Side-chain replacements in a minibinder against a PaaI family thioesterase

The target is a bacterial PaaI family thioesterase, with the sequence: MVAMGPAELNDFLAAAFPGADLPMRVTRADDDGVELTWPYHQSQLRPGGTLSGPTLMTLADTVAYVAVVSRIGPQFLTVTSSLQIDFLRKPPAADLRATGEVLKLGRRQAVISIRIHSTADDRLVAHSTCTYALPAEPSEPAEPSAPQT

The starting minibinder has the sequence: SRMKRQLREFLEEQMREEGGDFSQLLDQLFGFMKVLGKEFLKMVMEVLDDDNSPEAKKLKKMLKELAEEKLKKHGLDKDPDFMEEFKKEILNN

The predicted pose of the binder on its target:
């Protein structure tokens, strides 16, 4: 079950990351993960017509953030503990499609796998693993909890 | 709540980083108010009211000064439930 669907996530992303530099759109959010599209824009190119490594890293980090928010709601502290990215192919000048799968959602961390494909040929151009640290709940006076099922 | 604690830490960090010009921070907060509604507004005001720092006092002052502009920019002036709560939280001097 997800806390926020694509429409809510897109509105939240617009508020969280104002400006044109991150023009991605969430197209799917469900129990299996999230999917985003990133429209091609020539201002994002490196010399030689390829998207930069930093641009792909920003997309991966955003996908991981969206995946966490889709499951547990807004997170105002940006707490990426680690991001590993493998640049597998030079991306052509075309729109990107990225998916994020939540591999672990614990009390103190989430681990997300991100795959980035080019829509030009549907080939995998990058893979990332992102570990997202979640703030621990403080200890509280005993409150009724629903029994575990 | 976890969200309120995160918001407090977020605001403290942003107020420190902005160096006293909070126009962009306010634009972001009003954007969140549009998405999350009046309960987010209430949470922001609780956090700022509990903060005695000069930065929090300045942010509250700027929030009031820029309110009309930001409410219009984010379409919040057309939401009567939000505006009722906003007037209670901000204009109650």
């Amino acid at each position: 079950m997800v806390a926020m669907g694509p429409a809510e996530l897109n509105d939240f992303l617009a508020a969280a990351f104002p400006g044109a530099d991150l023009p991605m759109r969430v197209t799917r959010a469900d129990d299996d993960g999230v999917e985003l599209t990133w429209p091609y824009h020539q201002s994002q190119l490196r010399p030689g017509g390829t998207l930069s490594g930093p641009t792909l890293m920003t997309l991966a980090d955003t996908v991981a953030y969206v995946a966490v928010v889709s499951r547990i709601g807004p997170q105002f502290l940006t707490v990426t503990s680690s991001l590993q990215i493998d640049f597998l192919r030079k991306p052509p000048a075309a729109d990107l499609r990225a998916t994020g799968e939540v591999l672990k959602l614990g009390r103190r961390q989430a681990v997300i796998s991100i795959r980035i494909h080019s829509t030009a040929d549907d080939r995998l151009v990058a893979h990332s693993t992102c570990t997202y640290a979640l703030p621990a709940e403080p200890s509280e006076p005993a409150e009724p909890s629903a029994p575990q099922t | 709540s976890r969200m309120k604690r995160q918001l407090r830490e977020f605001l403290e960090e942003q107020m420190r980083e902005e160096g006293g010009d909070f126009s962009q921070l306010l634009d972001q907060l009003f954007g969140f108010m549009k998405v999350l509604g009046k309960e987010f507004l209430k949470m922001v005001m609780e956090v700022l009211d509990d903060d005695n720092s000069p930065e929090a006092k300045k942010l509250k002052k700027m929030l009031k000064e820029l309110a009309e502009e930001k409410l219009k920019k984010h379409g919040l002036d057309k939401d009567p439930d939000f505006m009722e709560e906003f007037k209670k939280e901000i204009l109650n001097n």

Every structure and binding outcome described here is computed, and none has been measured.

The first design, L7K+F10D, puts two charges into helix 1 of the binder, where Leu7 grazes target Phe76 and Phe10 rests against target Phe76 and Leu77. Predicted binding is reduced relative to the start, which remains the running best. No reliable pose emerges, probably because charged groups make poor partners for these nonpolar side chains.

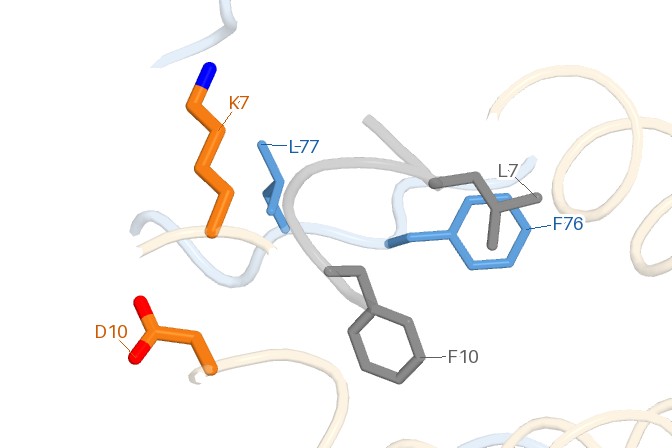
L7K+F10D overlaid on the earlier pose near target Phe76 and Leu77, with old side chains in gray, new ones in orange and target residues in blue. Dashes in these pictures mark polar contacts in a single prediction; only those that persist from model to model count as bonds in the text.

R5E reverses the charge of binder Arg5, a helix 1 residue lying against target Pro138. The replacement is predicted to be roughly neutral and is not retained. Glu5 makes no lasting contact with the target, which suggests that the contact with Pro138 contributes little.

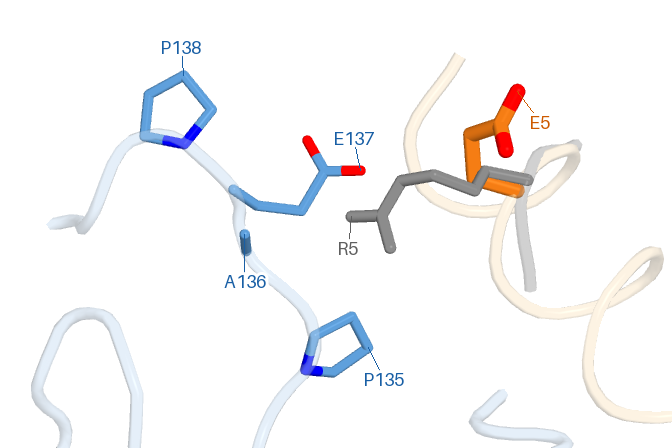
R5E beside the target segment from Pro135 to Pro138.

In M3F, an aromatic ring replaces binder Met3, which touches Pro74 and Phe76 in a target loop. Computed binding goes down, and the binder cannot be placed with confidence. Both side chains are hydrophobic, so shape is the likelier cause: a rigid ring may not fit where flexible methionine does.

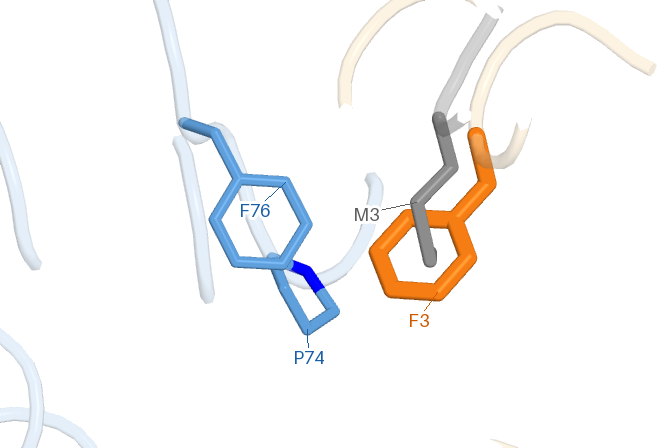
M3F next to target Pro74 and Phe76.

V35I adds one carbon to Val35, which sits in binder helix 2 against Asp11 and Phe12 of a target helix. The modelled interaction gets weaker. The position of Ile35 is uncertain, but sensitivity to so modest a change suggests little spare room between the helices.

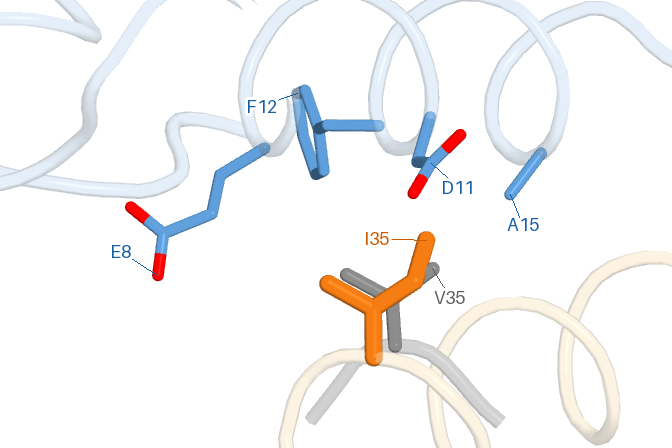
V35I facing target Glu8, Asp11, Phe12 and Ala15.

F10V+L36E shrinks binder Phe10, the partner of target Phe76 and Leu77, and puts an acid in place of binder Leu36, which meets target Pro74. The pair is predicted to be deleterious, and no dependable complex forms. Either replacement could strip nonpolar cover from the target loop.

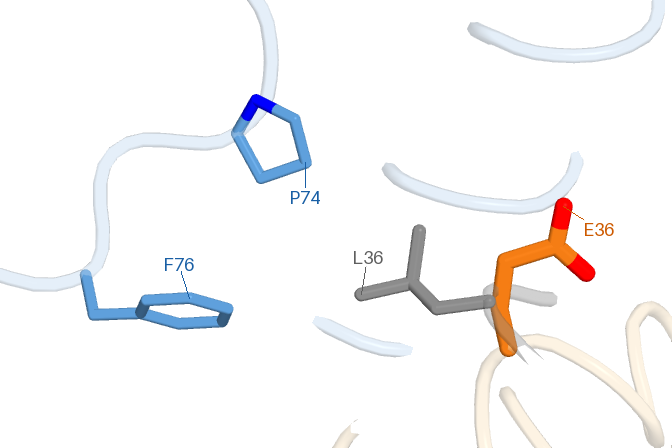
L36E overlaid on the earlier pose, with target Pro74 and Phe76.

Q28M+F40R alters binder Gln28, which hydrogen bonds from helix 2 to the backbone of target Ala16, and binder Phe40, which reaches target Phe76 from helix 3. Predicted binding is reduced, so the start is still the running best. The new contacts are unresolved. Methionine cannot donate the hydrogen bond and arginine brings charge to an aromatic contact, and either might explain the loss.

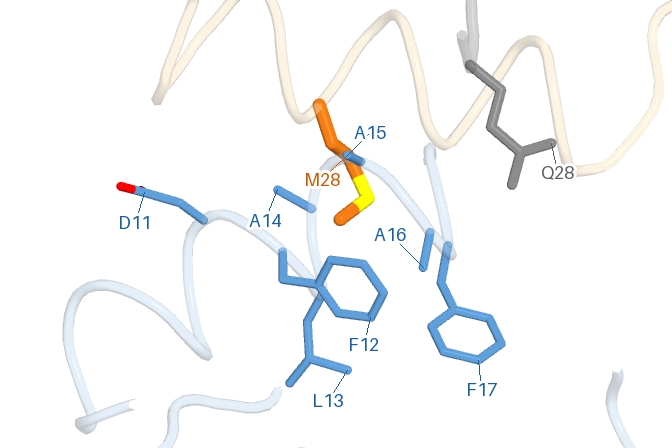
Q28M superimposed on the earlier pose beside target residues Asp11 to Phe17.

M3P+E12R changes two residues in binder helix 1: Met3, which contacts target Pro74 and Phe76, and Glu12, which has no stable target partner. Computed binding goes up, and this design becomes the running best. Pro3 only brushes Phe76 and Arg12 finds no steady partner, so these contacts do not explain the gain. Proline may suit the first turn of a helix, or the added positive charge may help at a distance, but the two effects cannot be separated.

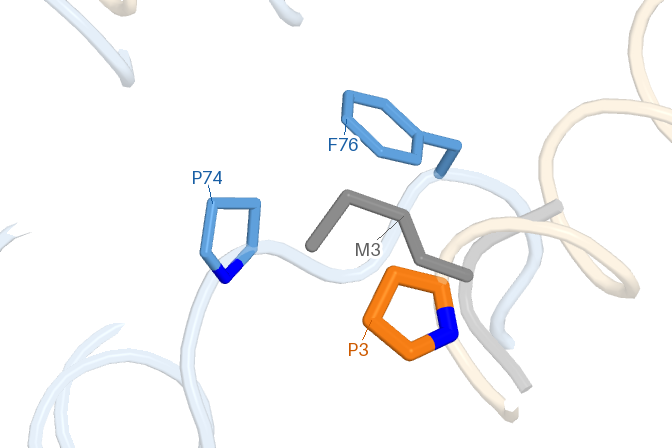
M3P alongside target Pro74 and Phe76.

On this new background, Q6R replaces binder Gln6, which hydrogen bonds to target Gln75 and the backbone of Phe76 and Leu77 while lying against Gln75, Phe76 and Pro135. The modelled interaction gets much weaker, with no credible pose. Arginine is probably too long for this site, and it lacks the amide's ability to accept a hydrogen bond.

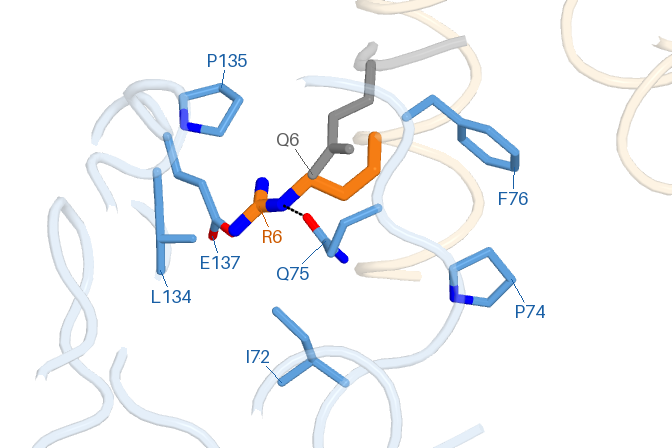
Q6R among target residues including Gln75, Phe76 and Pro135.

F32I+L36V trims two side chains on binder helix 2. Phe32 spans target Phe12, Ala15, Ala16 and Phe76, while Leu36 touches target Pro74 and Phe76. Predicted binding is greatly reduced, and the binder's placement becomes uncertain. The smaller, beta-branched residues may leave gaps between the target's helix and loop, and they also favor a helix less.

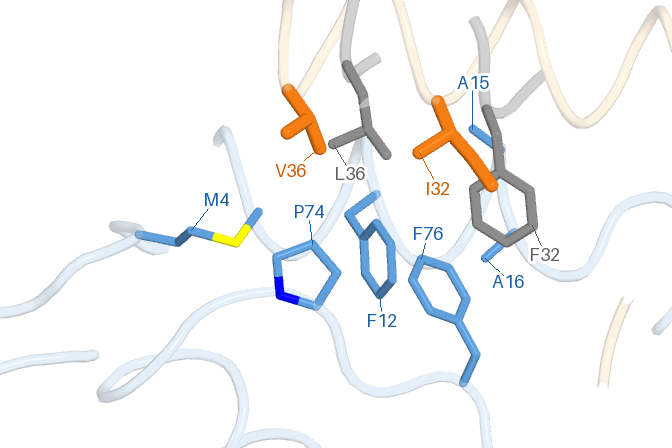
F32I+L36V with target Met4, Phe12, Ala15, Ala16, Pro74 and Phe76.

Q6R+L66K again replaces binder Gln6, with its hydrogen bonds to the target loop, and adds a change at Leu66 in helix 4, which has no persistent target contact. Computed binding goes down sharply, and no trustworthy pose is found. Since Q6R alone behaves similarly, it is probably sufficient for the loss, and Lys66 offers no evident rescue.

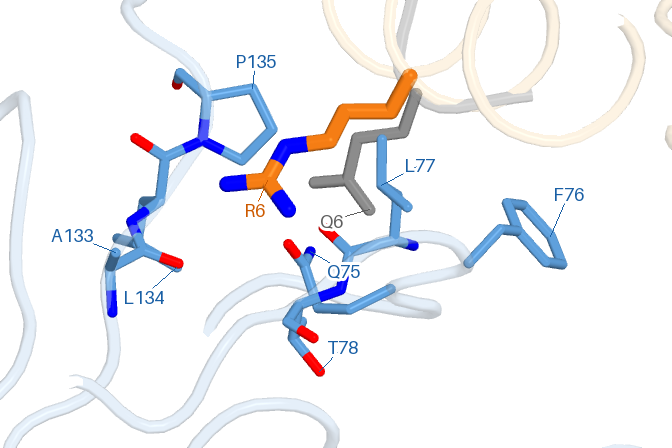
Q6R laid over the earlier pose near target Gln75, Phe76, Leu77 and Pro135.

Q28Y exchanges binder Gln28, which in the running best hydrogen bonds to the backbone of target Ala15 and Ala16 and touches Pro18. The replacement is predicted to be strongly deleterious. Tyr28 cannot be located reliably, but its bulky ring seems unlikely to position a hydrogen bond donor where the amide did.

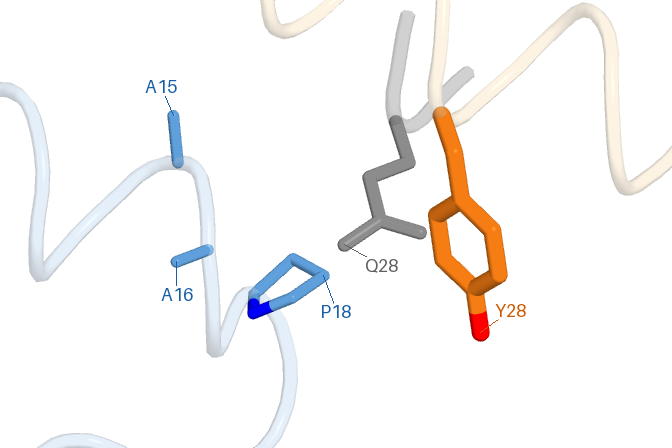
Q28Y near target Ala15, Ala16 and Pro18.

F40R, now on its own, removes the binder ring in helix 3 that leans on target Phe76. The modelled interaction becomes far weaker and the complex is poorly defined. This isolates position 40 as sensitive, presumably because a charged group cannot substitute for a nonpolar ring beside Phe76.

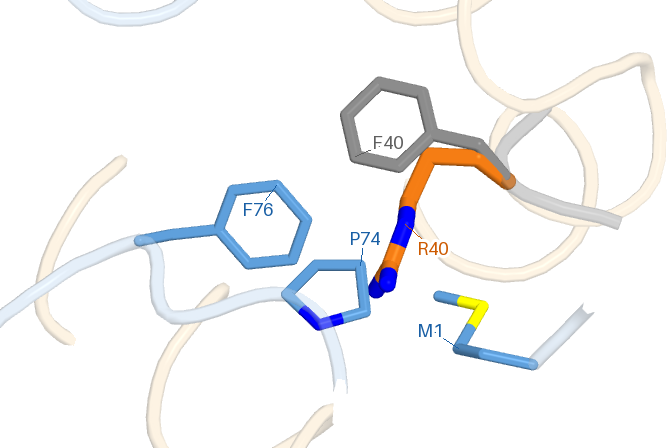
F40R overlaid on the earlier pose with target Met1, Pro74 and Phe76.

G31A adds a methyl group to Gly31 in binder helix 2, which scarcely reaches target Ala15. Predicted binding is improved, and the replacement joins M3P+E12R in the running best. Ala31 now sits against Ala15. The methyl probably fills a small gap, and alanine may also steady the helix better than glycine.

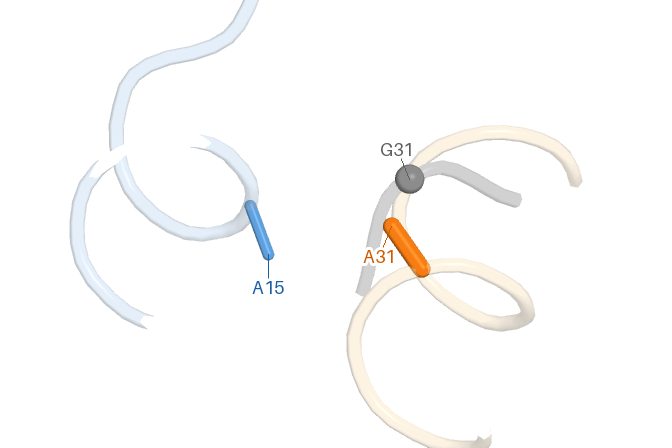
G31A opposite target Ala15.

P3I+Q6S replaces binder Pro3, in faint contact with target Phe76, and binder Gln6, hydrogen bonded to target Gln75 and the backbone of Phe76 and Leu77. The modelled interaction gets stronger, and both replacements are carried forward. Ile3 meets target Met1, Gly73 and Pro74. Ser6 keeps the backbone bonds and still touches Gln75, though without a hydrogen bond to it. Elsewhere, binder Leu7, Leu36 and Phe40 gain contacts with target Phe76, Met4 and Met1, respectively, while binder Arg2 loses its bond to the backbone of target Pro135 and binder Glu9 leaves target Leu77. The shorter serine and the nonpolar isoleucine may together let the hydrophobic face settle more closely, although neither can be credited alone.

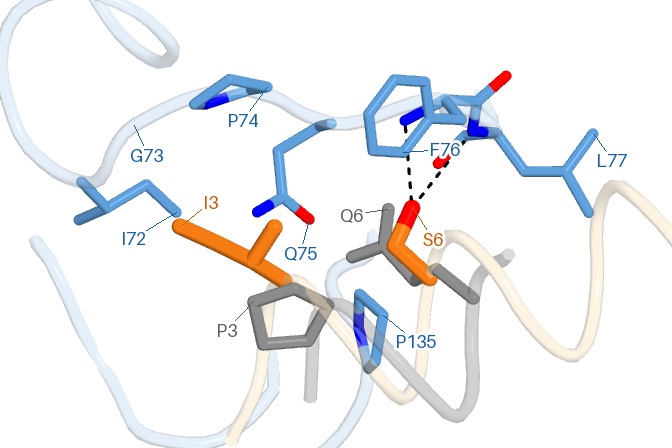
P3I+Q6S beside target residues Ile72 to Leu77 and Pro135.

R5H+V35E changes binder Arg5, next to target Pro138, and binder Val35, against target Asp11 and Phe12. Computed binding goes down steeply, leaving no convincing pose. Glu35 is the likelier cause, since it would bring an acid close to Asp11 and position 5 has already tolerated a replacement, but a role for His5 is not excluded.

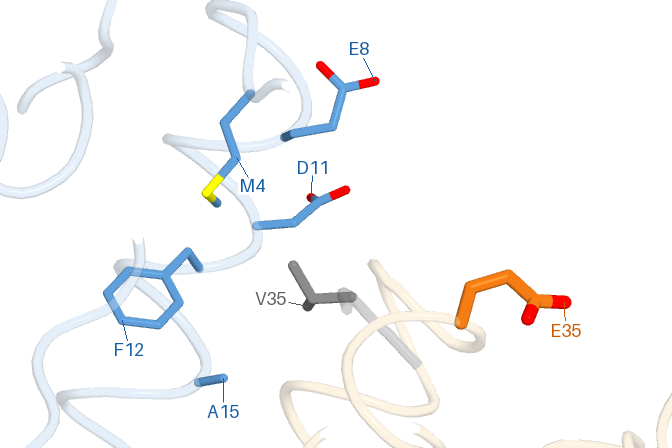
V35E superimposed on the earlier pose near target Glu8, Asp11 and Phe12.

R2I+S6I makes two polar binder positions hydrophobic. Arg2 forms a salt bridge with target Glu137, bonds to the backbone of Gly106 and touches Pro135, while Ser6 bonds to the backbone of target Phe76 and Leu77. Predicted binding is severely reduced, and the new contacts cannot be assigned. An isoleucine side chain can make none of these polar interactions, and at position 6 it may also crowd the loop.

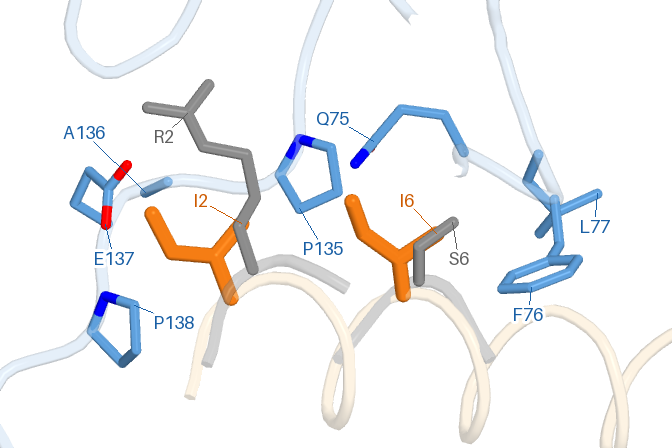
R2I+S6I laid over the earlier pose with target Gln75 to Leu77 and Pro135 to Pro138.

I3M+S6Q restores the starting residues at binder Ile3, which contacts target Met1, Gly73 and Pro74, and Ser6, which bonds to the target loop's backbone. The combination is predicted to be highly deleterious. Met3 lies against Pro74 and Phe76, Gln6 regains its bond to Gln75 while keeping those to the backbone, and binder Glu9 returns to target Leu77. However, binder Leu7 loses target Phe76, and binder Leu36 loses target Met4 and Phe76. Close nonpolar packing across the face thus appears to be worth more than the extra hydrogen bond.

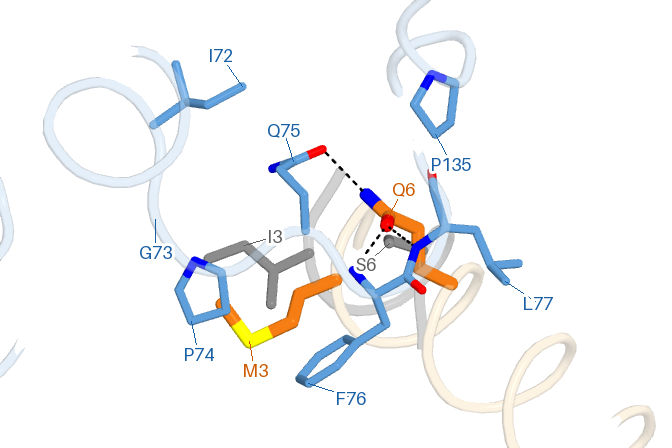
I3M+S6Q alongside target Gly73, Pro74, Gln75, Phe76 and Leu77.

I3F+F32I puts a ring at binder Ile3, beside target Met1, Gly73 and Pro74, and removes one at binder Phe32, which bridges target Phe12, Ala15, Ala16 and Phe76. The modelled interaction gets much weaker, and no pose is well supported. Crowding at position 3 would agree with M3F, and a cavity at position 32 with F32I+L36V, though F32I is never tested alone.

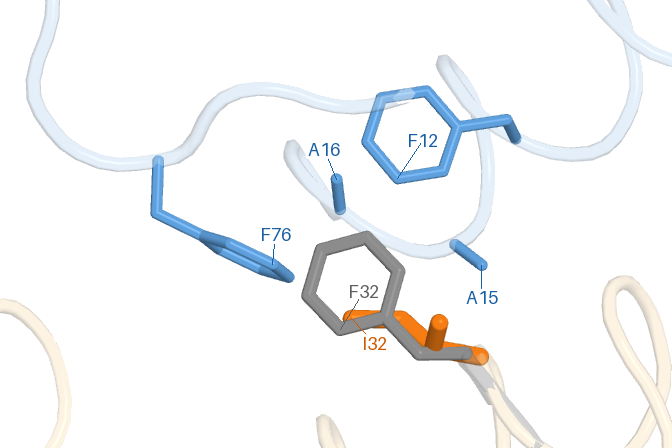
F32I amid target Phe12, Ala15, Ala16 and Phe76.

The best design overall is the one produced by P3I+Q6S, which differs from the start by M3I+Q6S+E12R+G31A. Its predicted binding is greatly improved over the start, and its interface is modelled with confidence. Its sequence is: SRIKRSLREFLREQMREEGGDFSQLLDQLFAFMKVLGKEFLKMVMEVLDDDNSPEAKKLKKMLKELAEEKLKKHGLDKDPDFMEEFKKEILNN

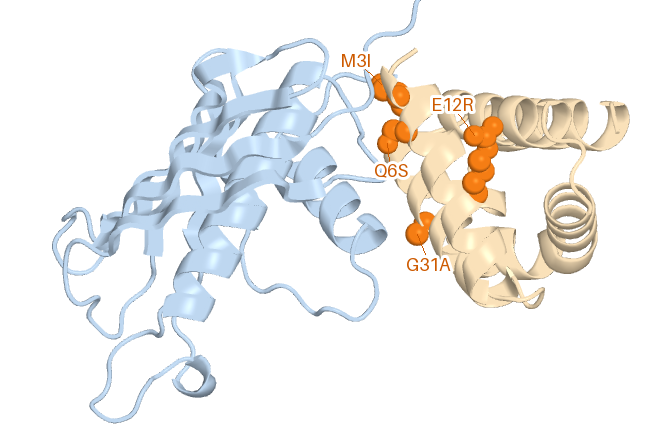
The whole final complex, with the target in pale blue, the binder in pale orange and side chains that differ from the start as orange spheres.

The predictions favor a binder that surrounds target Phe76 with nonpolar side chains from three helices: Leu7, Phe10, Phe32, Leu36 and Phe40. Binder Ile3, Leu36, Phe40 and Met43 extend this surface to target Met1. Against the target helix, the preference is for a close fit, with a small alanine at binder position 31, an aromatic ring at 32 and valine at 35. The favored polar residues engage the target's backbone: Ser6, in combination with Ile3, bonds to Phe76 and Leu77, Gln28 to Ala15 and Ala16, and Arg2 to Gly106 while also pairing with target Glu137. Binder position 5 seems less demanding, and the contribution of Arg12 is unresolved.

The same predictions argue against placing charge in the nonpolar face, most directly at binder position 40, and against shrinking its large side chains, although that evidence comes from paired replacements. They also disfavor phenylalanine at position 3, arginine at 6, tyrosine at 28 and even isoleucine at 35. This target appears to reward side chains just large enough to fill their space while leaving the hydrogen bonds to its backbone intact.